A phenylalanine sits on an exposed β-strand of the target, an IS200/IS605 family transposase, offering a binder an aromatic ring to cover and a backbone edge to pair with.

Target: MGDNPQTWTRLRSTRHVKYWCAYHFVWVPKYRRDVLINGVREYAREVLSQILKELGCEPLALEVMPDHVHVFTICPPRHSPSYVARYLKGKSARKILQKFPELRARVKSGKLWSRSYFVATVGNVTADVVRKYVEEQWKHEED

Starting binder, a 64-residue miniprotein: MSQLEKLKLPGPEYLPRAVELAKKYPDGSAEDQEKARKAAEKLAKEMQAKGVPDVTVEFGVLDQ

In silico complex, binder last:
Amino acid sequence: MGDNPQTWTRLRSTRHVKYWCAYHFVWVPKYRRDVLINGVREYAREVLSQILKELGCEPLALEVMPDHVHVFTICPPRHSPSYVARYLKGKSARKILQKFPELRARVKSGKLWSRSYFVATVGNVTADVVRKYVEEQWKHEED
Amino acid sequence: MSQLEKLKLPGPEYLPRAVELAKKYPDGSAEDQEKARKAAEKLAKEMQAKGVPDVTVEFGVLDQ
Repeated sequence: MGDNPQTWTRLRSTRHVKYWCAYHFVWVPKYRRDVLINGVREYAREVLSQILKELGCEPLALEVMPDHVHVFTICPPRHSPSYVARYLKGKSARKILQKFPELRARVKSGKLWSRSYFVATVGNVTADVVRKYVEEQWKHEED
Repeated sequence: MSQLEKLKLPGPEYLPRAVELAKKYPDGSAEDQEKARKAAEKLAKEMQAKGVPDVTVEFGVLDQ
């Protein structure tokens, strides 16, 4: 995993096309209490990374804050941002609530996440700055 | 956020604003969703005008 932007920001290739489809997602828990803490936070980070890899995406940065989530990822061009968001949020909510059933009392509707999300599509020229921003969210919290 | 501001990088000023918008409009009414879409559109245009190419910002709502 090099930090050299020239290595990881290069266009990706299939046998037919070169592409760069990078998305920075932001979303929040439905009730926006600090539910994403301790073991829940650690598991959410793992699960989101795993789900992204199942989709054929390349996670560039994942940071789970107590009250919101950042996902920065490269995806194949066949996956729209809304498709990725639906798959990530749906599957992660099911897995997290299975692992931590005590959270169900705090999410009355059985829904971990709010319905909305923001997404930025990020060009490969700008991607290094976005990656550093997402990574620094966690470092600021630790300090 | 503060480290990015210290570096004075032109790129990702939209990112903290996108976080604030995500917190403001999580499951709002149709009117709040429209406000969120307009705010995201305006943010993207502002960043493009400041010379940040290759960035779009969108607000989405997933149906269940």

That phenylalanine, F118, met the binder's second and third helices and its strand, which paired with target residues Y117 to T121. All structures and binding effects described here were computed, not measured in a laboratory. In each edit, the residue named is the binder's.

## Design 1

V19W, L21V and G60L made the modelled interaction much weaker. No reliable pose emerged. V19 had rested against target V26 and H68, L21 against F118, and G60 had paired with the Y117 backbone. Tryptophan or leucine may have crowded these close approaches.

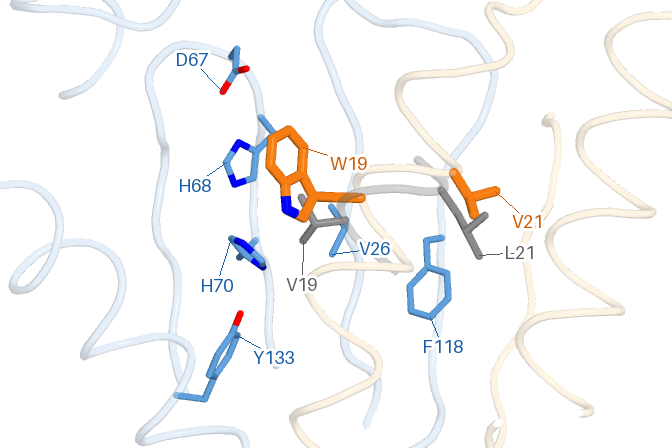
V19W and L21V near target V26, H68 and F118, with old side chains gray, new ones orange and target residues blue. Each close-up shows one of several predicted models, with close polar atoms joined by dashes; a bond that most other predictions lack is treated as absent in the text.

## Design 2

With P12N, P26L and A36S, predicted affinity fell. N12 lost proline's contact with target V129, and S36 made no lasting contact. L26 reached target V28 and S114 but gave up backbone hydrogen bonds to S116. The binder shifted, pulling its second helix off target V130 and Y133.

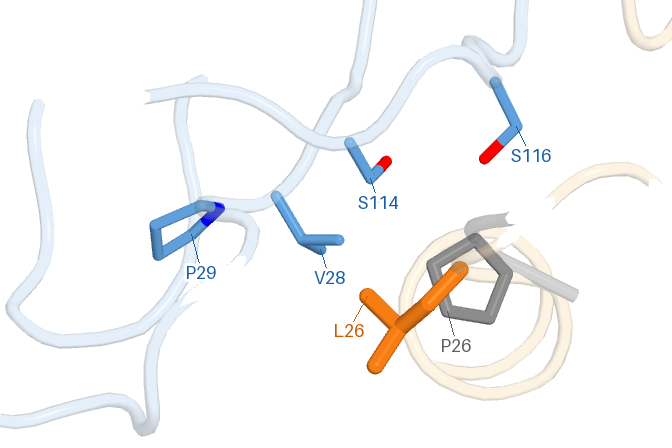
P26L beside target V28, S114 and S116.

## Design 3

A22L, D27S and D54W were predicted to weaken binding. The pose became uncertain. A22 had fitted against target V26 and F118, where leucine may be too large. Serine could not keep D27's salt bridge to target K30, and tryptophan added bulk where D54 had paired with target G123.

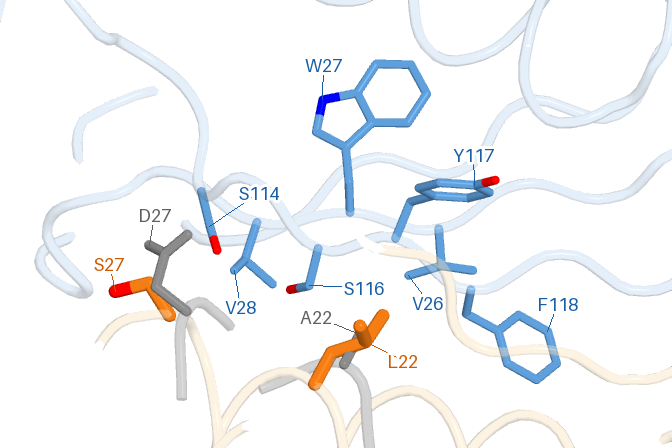
A22L and D27S near target V26, S114 and F118.

## Design 4

P16A, Q33M and V61I strengthened the modelled interaction, and this design became the current lead. The longer I61 touched target S116 as well as R115, while A16 and M33 made no persistent contact. In a shifted pose, binder L9 reached target V122 and Y133, perhaps compensating for the contacts P16 and L15 lost with Y133.

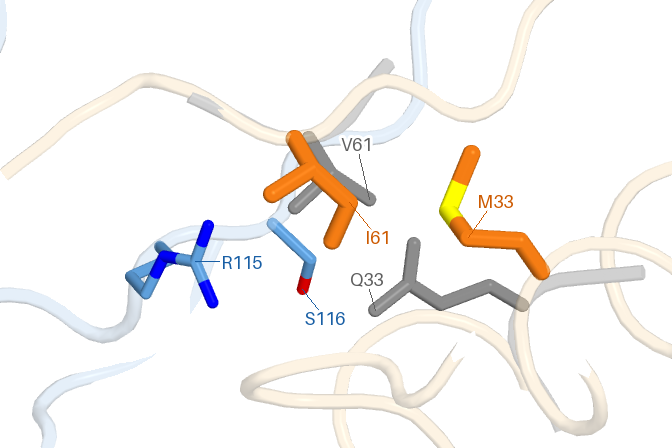
V61I and Q33M with target R115 and S116.

## Design 5

The design carrying V52A, T56I and L62I was predicted to bind more weakly. A52 lost a marginal contact with target V122, and I56 still paired with T121. I62 kept leucine's neighbours but had less backbone hydrogen bonding to target R115. The pose moved, and binder L9 left target Y133.

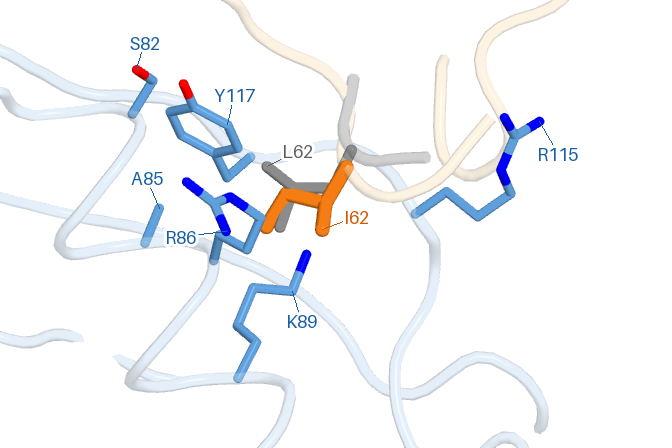
L62I among target A85, R86, K89, R115 and Y117.

## Design 6

Predicted affinity rose with L7F and L62T, and both were carried forward. F7 kept leucine's contact with target V129. T62 still nestled among target A85, R86, K89 and Y117, now hydrogen-bonding to K89 and, through its hydroxyl, to the R115 backbone. A small polar side chain plausibly suits this partly polar pocket. Binder Y14 also gained target H24 and F118.

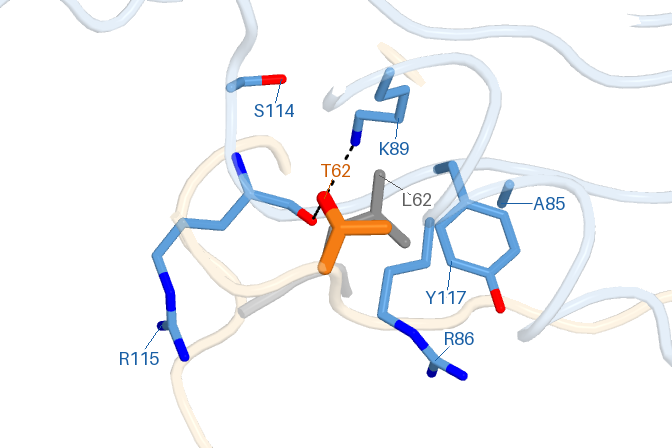
L62T near target A85, K89, R115 and Y117, with the old binder laid onto the new pose.

## Design 7

V55T and T62H lowered predicted affinity sharply. Position 55 remained peripheral. H62 kept a hydrogen bond to target K89 but lost the A85 contact and the side-chain bond to the R115 backbone, suggesting that polarity without threonine's compact shape was not enough.

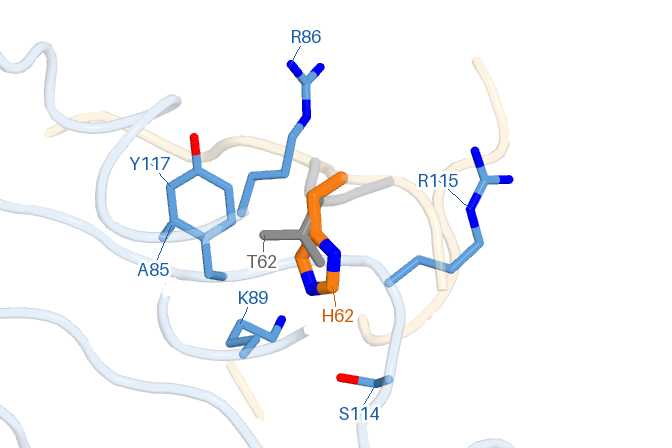
T62H beside target A85, K89 and R115.

## Design 8

After F7L, A22I and E41R, the modelled interaction was weaker. L7 still met target V129, and R41 stayed off the interface. I22 spread from target V26 to V28, S116 and Y117, but binder F59 lost F118 and K23 lost its backbone bond to R32. The added bulk may have displaced useful contacts.

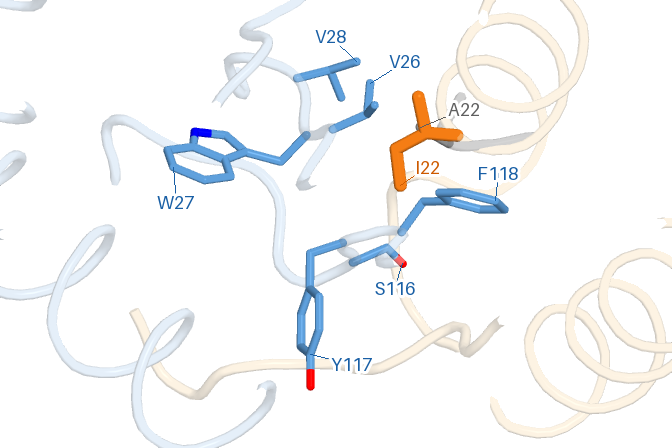
A22I against target V26, V28, S116 and Y117.

## Design 9

K23Y, T56M and T62Y brought a large fall in predicted affinity. Y23 exchanged a salt bridge with target D67 for a hydrogen bond to its backbone, while M56 preserved strand pairing. Y62 reached target G90 but lost A85, Y117 and threonine's side-chain hydrogen bonds, as though too large for the pocket.

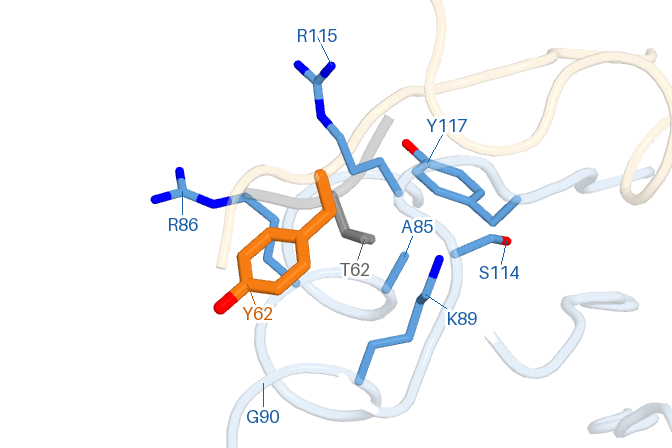
T62Y near target A85, K89, G90 and Y117.

## Design 10

K23R and E58D left predicted affinity about the same, and neither was kept. Both preserved charge. R23 retained the salt bridge to target D67, though not the R32 contacts, and D58 still paired with the V119 backbone.

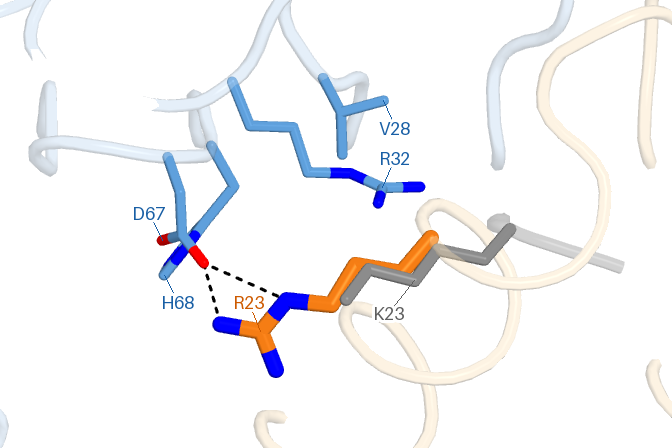
K23R near target R32 and D67.

## Design 11

With K23N, E41A and I61G, the binder was predicted to bind far more weakly. The short, neutral N23 lost target D67 and R32, and A41 lay away from the target. G61 only grazed target R115, and glycine's flexibility may also have loosened the binder's strand.

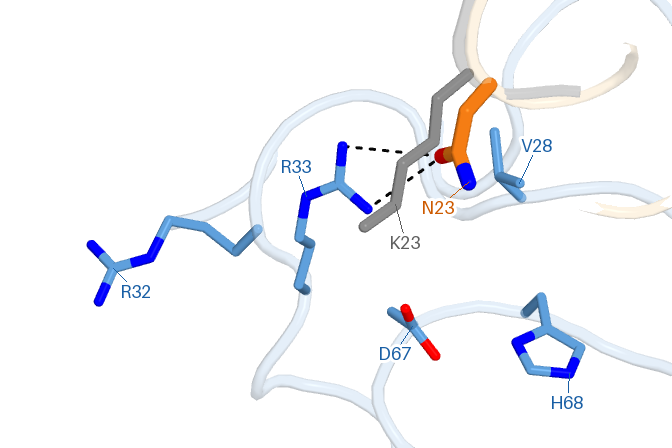
K23N near target V28, R32 and D67.

## Design 12

Y14Q, A22Y and G28K greatly weakened the modelled interaction. No dependable pose remained. Glutamine removed the ring that had met target H24 and F118, tyrosine enlarged the small residue facing V26, and lysine added positive charge near R115. Any of these could have been responsible.

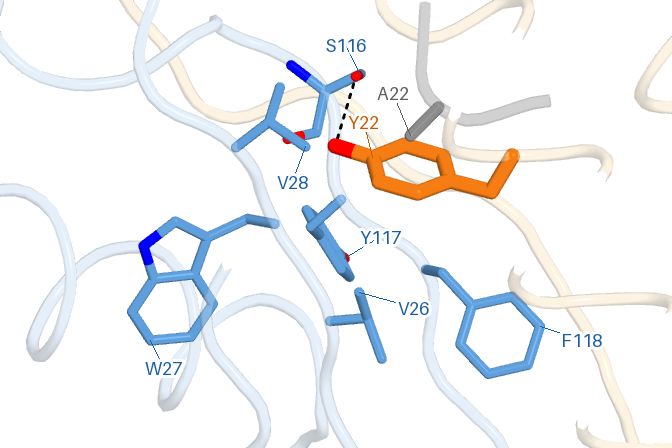
A22Y near target V26, V28 and F118.

## Design 13

P26A, V55A and I61E raised predicted affinity, giving a new current lead. All three new residues touched the target only lightly, and A26 lacked proline's backbone bonds to target R115 and S116. Binder L21 settled against F118. E61 may complement the charge of nearby R115, but no salt bridge appeared, and the contacts do not readily explain the gain.

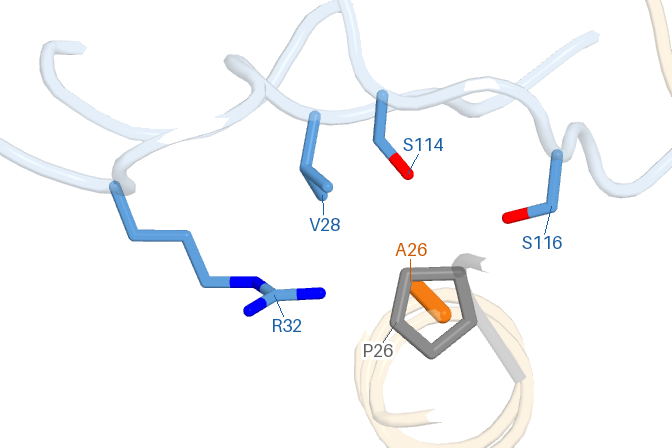
P26A near target V28, R32, S114 and S116.

## Design 14

Predicted affinity dropped steeply with P12M, A18S and E58S. M12 brushed target Y133, S18 stayed against F118, and S58 kept its backbone pairing with V119. Elsewhere, binder L9 lost target F72 and L21 lost F118, so the cost may have been indirect.

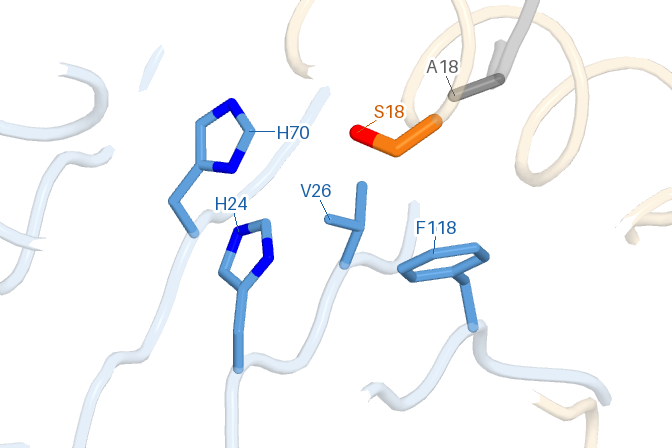
A18S near target H24, V26 and F118.

## Design 15

F7N, L9Q and E58M made the modelled interaction far weaker. F7 had lain against target Y133 and L9 against F72. Their polar replacements held neither ring, and the binder shifted. M58 added side-chain contact with target V119, which apparently could not offset the lost hydrophobic surface.

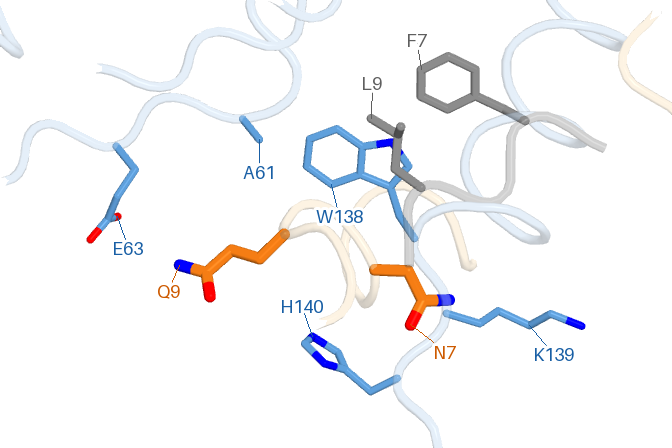
F7N and L9Q with target A61, E63 and W138, the old binder laid onto the new pose.

## Design 16

Q3L, K6R and G11A scarcely changed predicted affinity and were not retained. Previously without lasting contacts, these positions now skimmed target V129 and V125 and met Q137, respectively. Those gains may have been cancelled as binder L9 left target F72 and T56 lost its side-chain bond to T121.

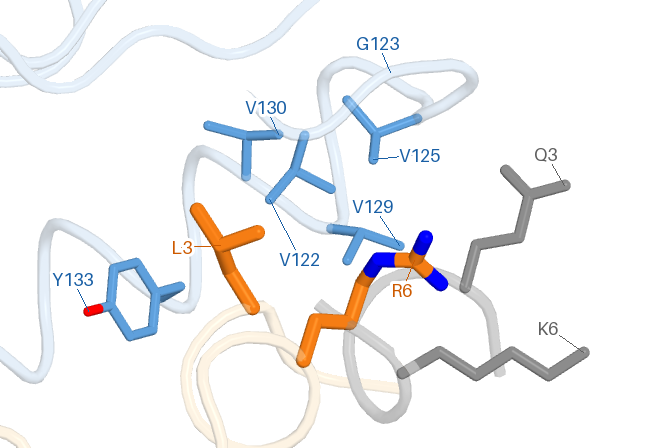
Q3L and K6R near target V125 and V129, with the old binder laid onto the new pose.

## Design 17

The combination of Y25N and E61W was predicted to bind much more weakly. N25 largely gave up tyrosine's contact with target S116. W61 lay against R115 and S116 but removed a negative charge from a basic neighbourhood. Side-chain hydrogen bonds from binder Y14 to target H24 and from T56 to T121 also disappeared.

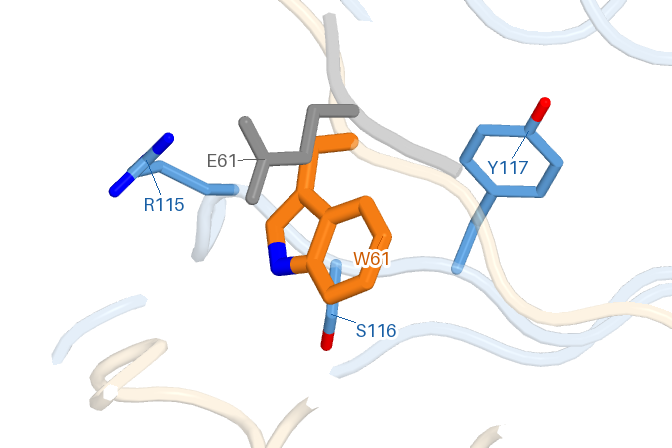
E61W beside target R115, S116 and Y117.

## Design 18

A18S and D54G left the modelled interaction essentially unchanged, so the current lead stood. S18 still met target F118, and position 54 remained marginal beside T121. Serine's tolerance here suggests that the fall in design 14 owed more to P12M or E58S.

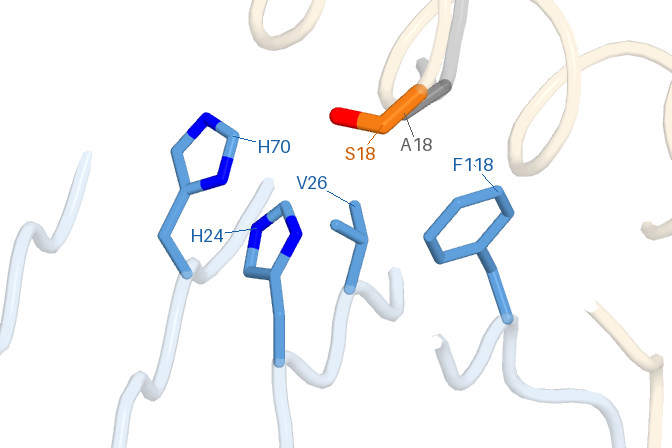
A18S with target H24, H70 and F118.

## Design 19

With D27L, A55T and Q64S, predicted affinity fell a long way. Leucine could not maintain D27's salt bridge to target R32, and the shorter S64 lost glutamine's contact with G90. T55 stayed peripheral, while binder L21 slipped off F118.

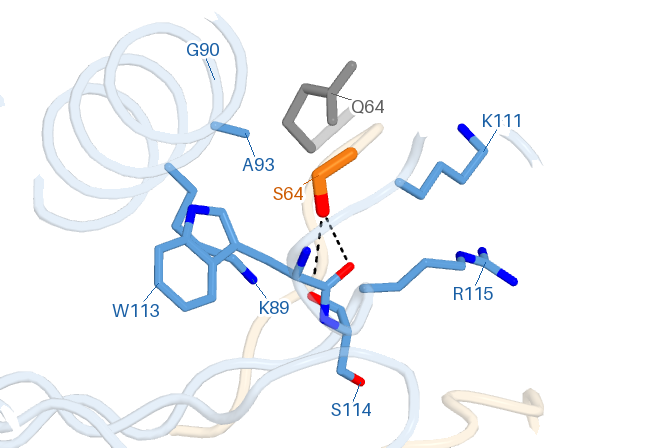
Q64S near target K89, G90 and W113.

## What the target asks of a binder

Design 13 was the best overall and was predicted to bind far more tightly than the start. It carried L7F, P16A, P26A, Q33M, V55A and L62T, with position 61 passing from valine through isoleucine to glutamate.

Final sequence: MSQLEKFKLPGPEYLARAVELAKKYADGSAEDMEKARKAAEKLAKEMQAKGVPDATVEFGETDQ

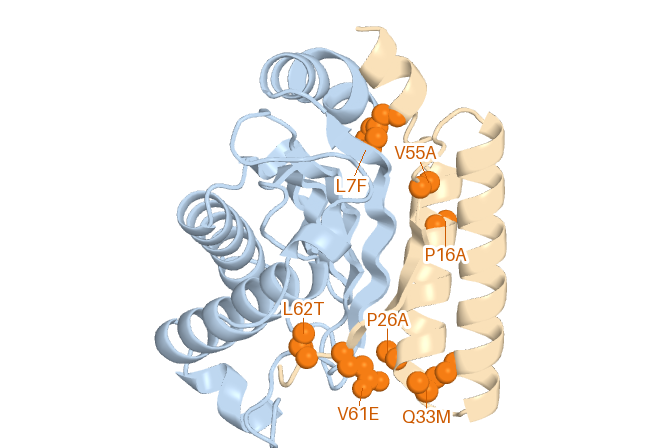
The final complex, with the target pale blue, the binder pale orange and side chains that differ from the start as orange spheres.

Since edits always came in groups, individual preferences remain inferences. The predictions favor a binder strand whose residues 56, 58 and 60 pair with target T121, V119 and Y117, and a hydrophobic cover for target F118 from binder A18, L21, L43, V57 and F59. Further along the site, they favor nonpolar side chains at binder 7, 9 and 15, against target Y133, F72 and H70, and tyrosine at 14 to meet target H24.

At the polar end, they favor a positive residue at binder 23 for target D67, aspartate at 27 for target R32, and a compact threonine at 62 bonding to target K89 and the R115 backbone. Position 22, facing target V26, appears best kept as alanine. The changes to avoid are bulk at 22, rings at 62, polar replacements at 7 and 9, and loss of either salt bridge, all of which accompanied weaker predicted binding.